The target is a metal-sulfur cluster assembly factor from Verrucomicrobiota, possibly a single domain of it.

Target sequence: MIREEALWEALRRVVDPELGCNIVDLGLVYELECREDRVRVHMTTTNPGCPLEGVLVAGAQQALLSVPGVTEAEVIVVHDPPWHPGLVRPEGWSDLHARD

Starting nanobody (VHH), numbered sequentially along the chain: QVQLQESGGGLVQAGGSLRLSCAASEHDDGIELLGWFRQAPGKEREFVAAIELESDSTYYADSVKGRFTISRDNAKRTQYLQMSSLKPEDTAVYYCAALEYTVLGGRPRLTVYWGQGTQVTVSS

The predicted pose of the binder on its target:
Amino acid sequence: MIREEALWEALRRVVDPELGCNIVDLGLVYELECREDRVRVHMTTTNPGCPLEGVLVAGAQQALLSVPGVTEAEVIVVHDPPWHPGLVRPEGWSDLHARD
Amino acid sequence: QVQLQESGGGLVQAGGSLRLSCAASEHDDGIELLGWFRQAPGKEREFVAAIELESDSTYYADSVKGRFTISRDNAKRTQYLQMSSLKPEDTAVYYCAALEYTVLGGRPRLTVYWGQGTQVTVSS
Repeated sequence: MIREEALWEALRRVVDPELGCNIVDLGLVYELECREDRVRVHMTTTNPGCPLEGVLVAGAQQALLSVPGVTEAEVIVVHDPPWHPGLVRPEGWSDLHARD
Repeated sequence: QVQLQESGGGLVQAGGSLRLSCAASEHDDGIELLGWFRQAPGKEREFVAAIELESDSTYYADSVKGRFTISRDNAKRTQYLQMSSLKPEDTAVYYCAALEYTVLGGRPRLTVYWGQGTQVTVSS
């Protein structure tokens, strides 16, 4: 019905506007659950109280809703465990390229 | 700005060992992880190993796990990649890297510093 890989692909389109890297490769997505036509994501931000939290949540929600078969998407922000740079996936290192 | 300098690359026979070194030009308190990547001809750059500075936790690509060991010496601002049981498929340009995370004025920044690369060639 809903392909989980399509949900991950959709989330990879959500880019943190401050860091320039997608939220999956940054390690911001802690949990993805899909039941029938409903999707739930637990995610975090790099800083508690980040002013961009709402932008990231809205972006994640819209991305999930863009996947065929998804009628409801819930994005829950959590801060336990706290994010740290060690959660950045290896794929994210290559995408971050140093600025010259 | 931090600059990374690799050394220790070269030609080695299959089954042999080699130790790569990477020195940072200056201290940077924002550096949180150190790592190694490699790129073989005609392939994309791939992750090899990483170490977190705070915890000393290490991470390895499956293809090198058990054969390669990442380590560091903070006093010398140097990271190392000990490579053992080398295979011809380990032939690549090896790049050291450092991931910097800073928050300036409430704005987070992630920056990756890359070395220039050092050639490792494993002959049969």

All structures and effects described here come from computation, and none has been measured by experiment.

## Round 1: positions 34 and 110

With Leu34→Ala + Leu110→Gln, the nanobody is expected to be a much weaker binder than its parent, the starting design. Leu34 in CDR1 only grazes the target's Trp93, while Leu110 in CDR3 packs against the target's Leu19 and Leu96. The variant has no reliable docked arrangement. A polar amide may suit those leucines poorly, but the two substitutions cannot be judged separately.

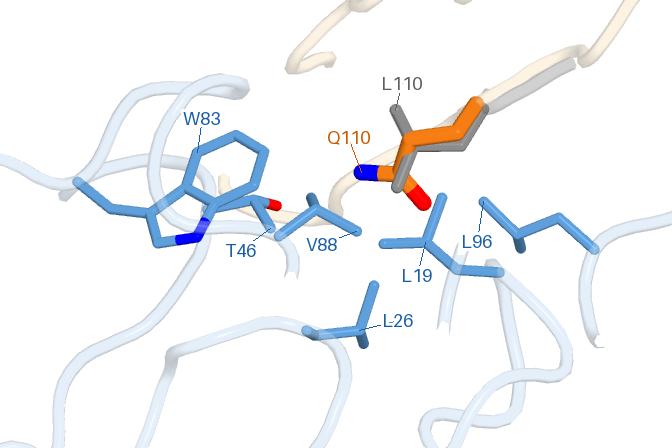
Leu110→Gln overlaid on the parent's pose near target Leu19 and Leu96, with the old side chain gray, the new one orange and target residues blue. Dashes in these pictures mark polar contacts in a single prediction; the text goes by what most predictions agree on, which may be fewer bonds.

## Round 2: positions 32 and 111

Glu32→Tyr + Thr111→Ser is expected to give a stronger binder. In CDR1, Tyr32 rests on the target's Pro85 as glutamate did, and aromatic rings generally pair well with proline. In CDR3, Ser111 touches the target's Arg99, whereas threonine had no consistent partner. The binder's Glu100 also gains a salt bridge to that arginine, and its Gln1 reaches the target's Asp100. Either substitution could be responsible, and both enter the new parent.

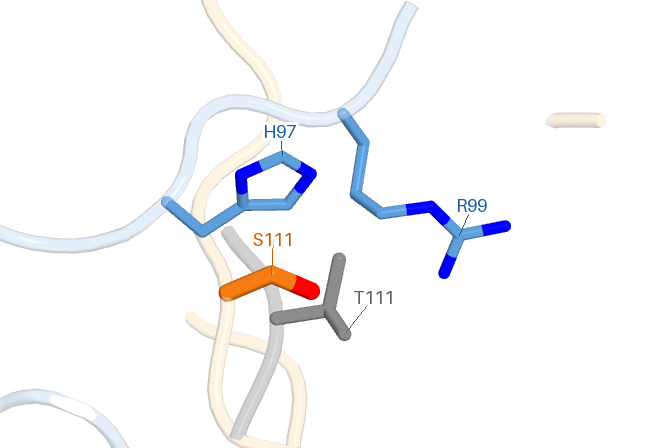
Thr111→Ser beside target His97 and Arg99.

## Round 3: position 112

A much weaker binder is expected from Val112→Leu. This CDR3 valine packs on the target's Trp93 and Leu96, and its backbone hydrogen-bonds to the backbone of target His97 and Arg99. With leucine, the model finds no dependable pose. Valine favors an extended backbone, and a longer side chain may disturb this close pairing. Valine stays.

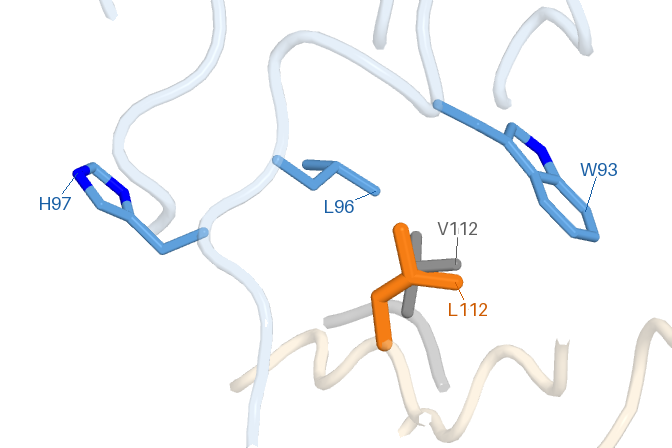
Val112→Leu with target Trp93, Leu96 and His97.

## Round 4: position 50

Ala50→Leu is expected to make the nanobody a stronger binder. Both residues at this CDR2 position contact the target's Pro90, which lies in a helix. The larger leucine probably covers more of the nonpolar ring, and it is carried forward.

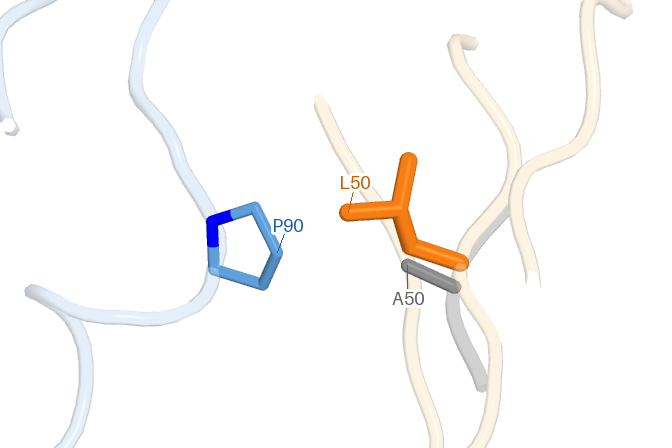
Ala50→Leu next to target Pro90.

## Round 5: positions 100 and 113

The variant Glu100→Gln + Tyr113→Trp is expected to be a far weaker binder. Both original CDR3 residues engage the target's Arg99, Glu100 through a salt bridge and Tyr113 through packing and a hydrogen bond. Neither replacement keeps a stable contact. The pose shifts, and the binder's Arg109 and Ser111 lose hold of target His97. Removing both the charge and the hydroxyl plausibly releases the arginine, though their shares are unknown. The parent is retained.

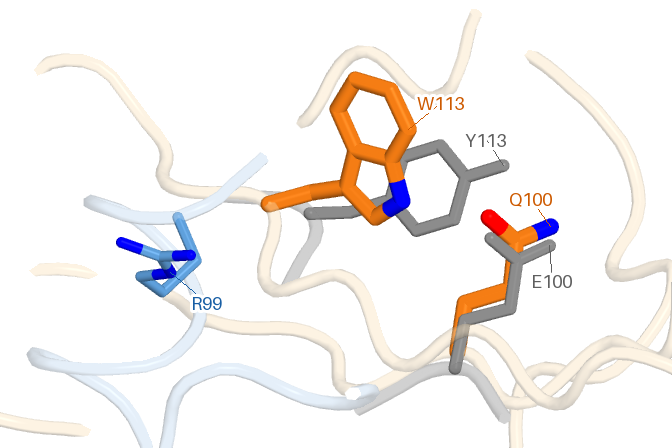
Tyr113→Trp + Glu100→Gln around target Arg99.

## Round 6: position 33

With Leu33→Gln, we expect a stronger binder. Leucine in CDR1 packs on the target's Gly86 and Trp93. Glutamine preserves that packing and adds hydrogen bonds to the target backbone at Pro85, Gly86 and Val88, so its amide appears to satisfy polar groups that leucine cannot.

Elsewhere, the binder's Arg109 no longer sits near the like charge of target Arg99. The binder's Leu110 loses target Leu19, and Tyr113 loses its hydrogen bond to that arginine. This variant becomes the parent.

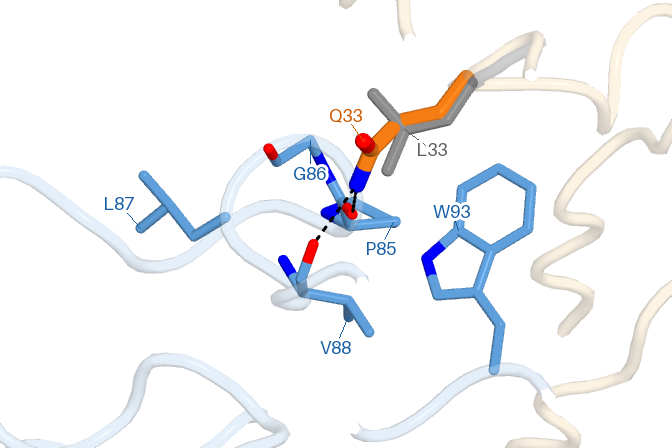
Leu33→Gln among target Pro85, Gly86, Val88 and Trp93.

## Round 7: position 99

Leu99→Asp is expected to yield a much weaker binder. This CDR3 leucine lies against the target's Val88 and Trp93, and the aspartate variant cannot be docked convincingly. Burying a carboxylate there would probably cost its hydration with no compensating charge. Leucine is kept.

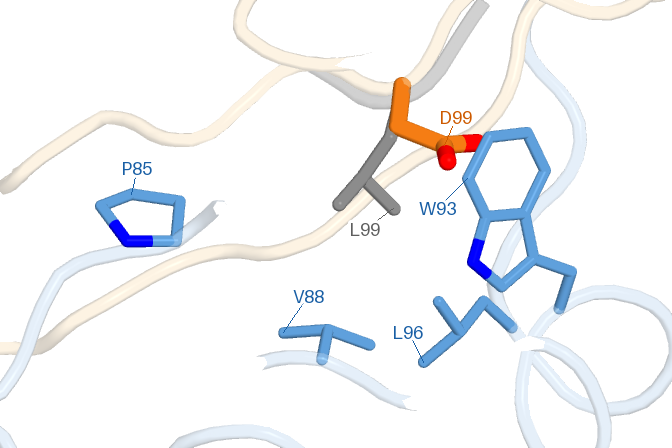
Leu99→Asp superimposed on the parent's pose near target Val88 and Trp93.

## Round 8: positions 109 and 110

For Arg109→Val + Leu110→Arg, the expectation is a far weaker binder. In the parent's CDR3, Arg109 only brushes the target's Leu19, while Leu110 now packs on target Val88 and Leu96. No trustworthy pose emerges for the variant. Moving a charge onto the nonpolar contact is a plausible cause, although the valine may contribute. Neither substitution is adopted.

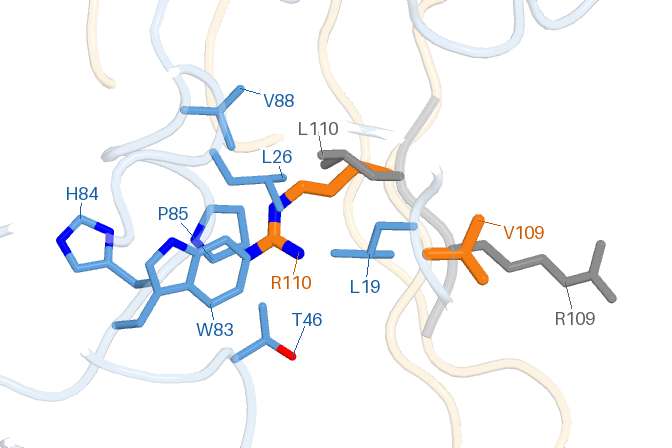
Leu110→Arg + Arg109→Val laid over the parent's pose near target Leu19 and Val88.

## Round 9: position 101

The nanobody carrying Tyr101→Arg is expected to be a much weaker binder. Tyr101 in CDR3 packs against the target's Trp83 and Pro85, and with arginine the complex has no well-defined arrangement. Although arginine can stack on tryptophan, its flexible, charged chain seems a poor replacement for a rigid ring here. Tyrosine remains.

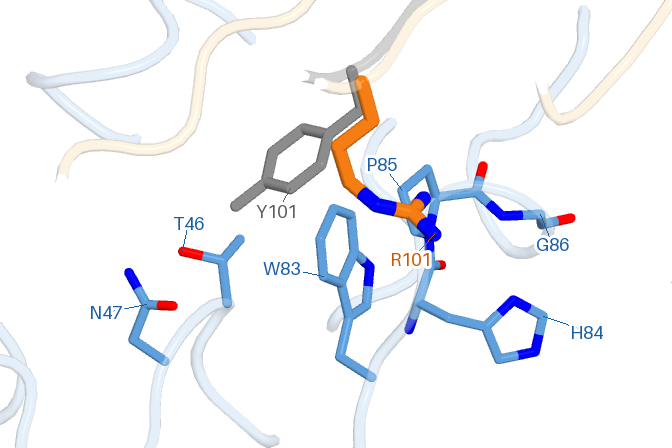
Tyr101→Arg overlaid on the parent's pose by target Trp83 and Pro85.

## Round 10: position 32

Tyr32→Gly is expected to produce a weaker binder. Glycine gives up the packing on target Pro85, and the neighboring Gln33 loses its contacts with target Gly86 and its hydrogen bond to Val88. New contacts do not make up for this: the binder's Phe37 meets target Pro90, Leu50 meets target Trp93, and Arg107 forms a salt bridge with target Glu18. A side chain at position 32 may help steady CDR1 as well as cover the proline. The parent keeps tyrosine.

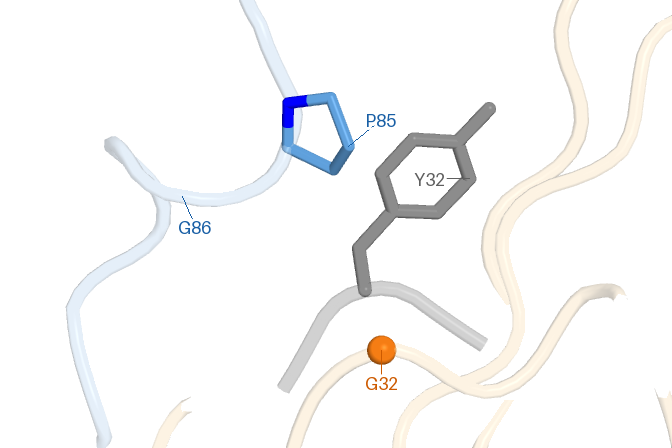
Tyr32→Gly beside target Pro85 and Gly86.

## Round 11: position 98

We expect a far weaker binder from Ala98→Met. The CDR3 alanine makes only glancing contact with the target's Trp93, yet methionine leaves the nanobody without a credible pose. The contacts do not explain this, though crowding or a change in loop shape is possible. Alanine stays.

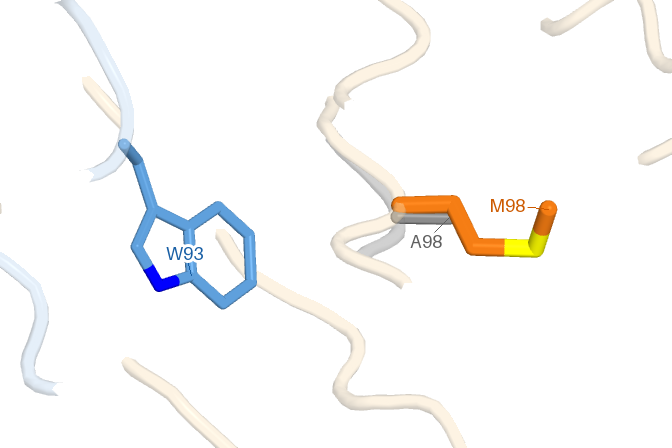
Ala98→Met superimposed on the parent's pose next to target Trp93.

## Round 12: position 99

Leu99→Tyr is expected to be a much weaker binder than the parent. Leucine's packing on target Val88 and Trp93 gives way to an unresolved pose. Taken with the aspartate result, this suggests a site that needs both nonpolar character and a limited size. The substitution is dropped.

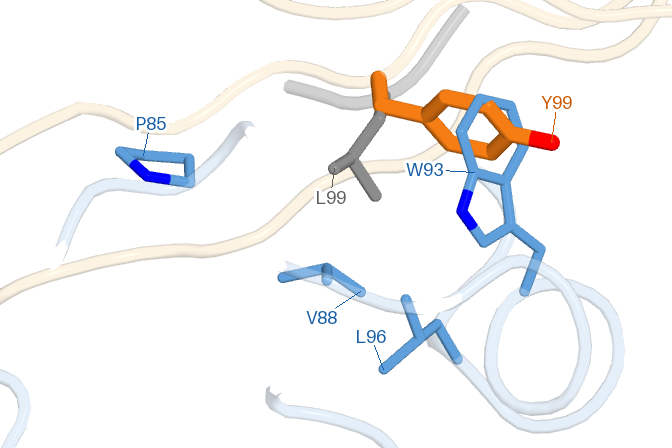
Leu99→Tyr laid over the parent's pose near target Val88 and Trp93.

## Round 13: positions 50 and 101

Combining Leu50→Ile + Tyr101→Arg gives what is expected to be a far weaker binder. In the parent, Leu50 covers target Pro90 and Tyr101 covers target Trp83 and Pro85, but the variant has no reliable placement. Arg101 alone has the same effect, so we learn little about isoleucine at position 50. The parent is unchanged.

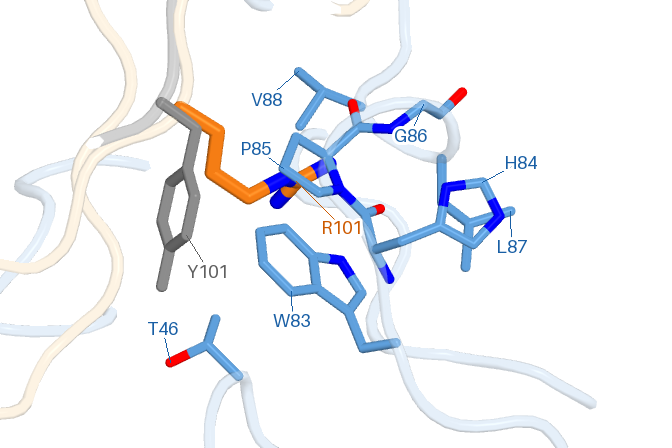
Tyr101→Arg overlaid on the parent's pose near target Trp83, His84 and Pro85.

## Round 14: position 110

On its own, Leu110→Thr is expected to make a much weaker binder. The variant still docks, and Thr110 touches the target's Leu96, but leucine's contact with target Val88 is gone. Threonine is probably too short and too polar to span this patch, so leucine is retained.

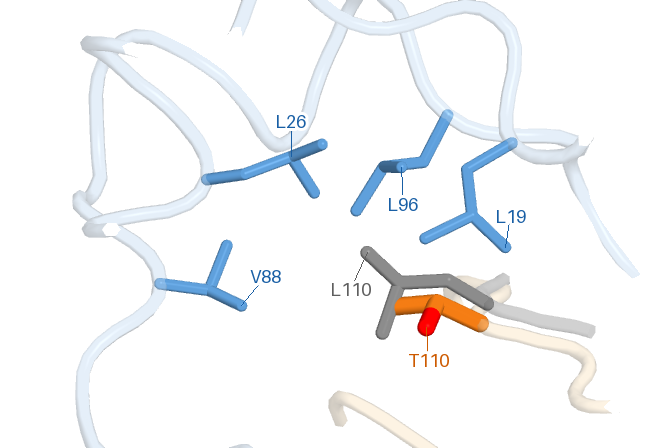
Leu110→Thr with target Val88 and Leu96.

## Round 15: positions 101 and 112

A far weaker binder is expected with Tyr101→Arg + Val112→Tyr. These substitutions replace the ring on target Trp83 and Pro85 and the valine on target Trp93 and Leu96, and no convincing complex results. Tyrosine may crowd the backbone pairing at position 112, but Arg101 is enough to account for the outcome. Neither is kept.

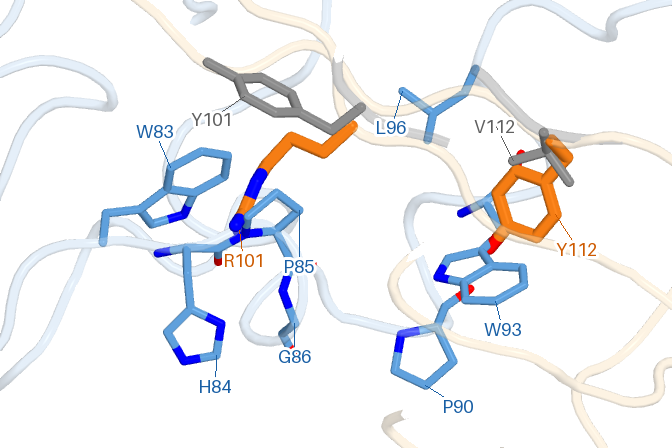
Val112→Tyr + Tyr101→Arg superimposed on the parent's pose near target Trp83, Pro85, Trp93 and Leu96.

## Round 16: position 110

With Leu110→Tyr, the nanobody is expected to be a much weaker binder. Leucine fits against target Val88 and Leu96, whereas the tyrosine variant settles into no clear pose. Since both smaller threonine and larger tyrosine fare poorly, the site appears to prefer a medium-sized aliphatic group. Leucine stays.

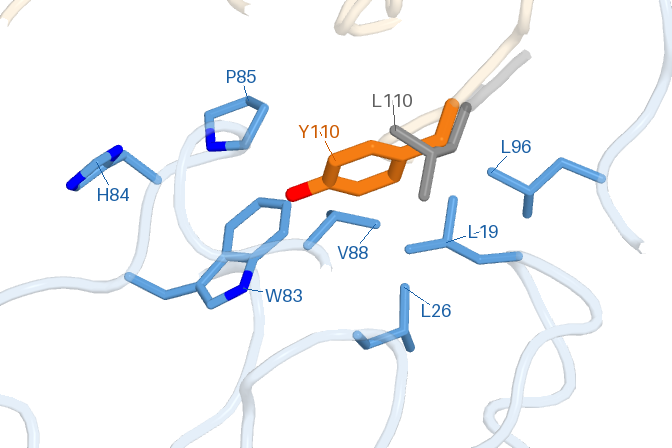
Leu110→Tyr laid over the parent's pose near target Leu19, Val88 and Leu96.

## What the target favors

The best design is the round 6 variant, carrying Glu32→Tyr + Leu33→Gln + Ala50→Leu + Thr111→Ser. It has a well-defined modelled interface and is expected to be a much stronger binder than the starting nanobody.

Final sequence: QVQLQESGGGLVQAGGSLRLSCAASEHDDGIYQLGWFRQAPGKEREFVALIELESDSTYYADSVKGRFTISRDNAKRTQYLQMSSLKPEDTAVYYCAALEYTVLGGRPRLSVYWGQGTQVTVSS

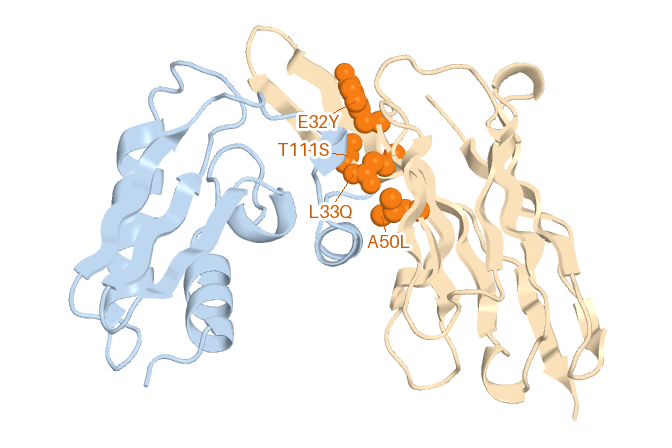
The final complex, with the target pale blue, the binder pale orange and side chains that differ from the start as orange spheres.

The predictions favor a closely fitted nonpolar core. The binder's Leu99, Leu110 and Val112 cover the target's Val88, Trp93 and Leu96, with framework Phe37 and Trp114 also meeting Trp93. Around this core, they favor rings at binder positions 32 and 101 against target Pro85, with Tyr101 also covering Trp83, and leucine at position 50 beside Phe47 on target Pro90.

Polar groups are favored where they have specific partners. The binder's Gln33 bonds to the target backbone at Pro85, Gly86 and Val88, and Val112 pairs its backbone with target His97 and Arg99. The binder's Glu100, Ser111 and Tyr113 surround that arginine, although none is tested alone.

The predictions argue against charged, polar or bulky aromatic side chains at binder positions 99 and 110, against enlarging Ala98 or Val112, and against arginine at 101 or glycine at 32.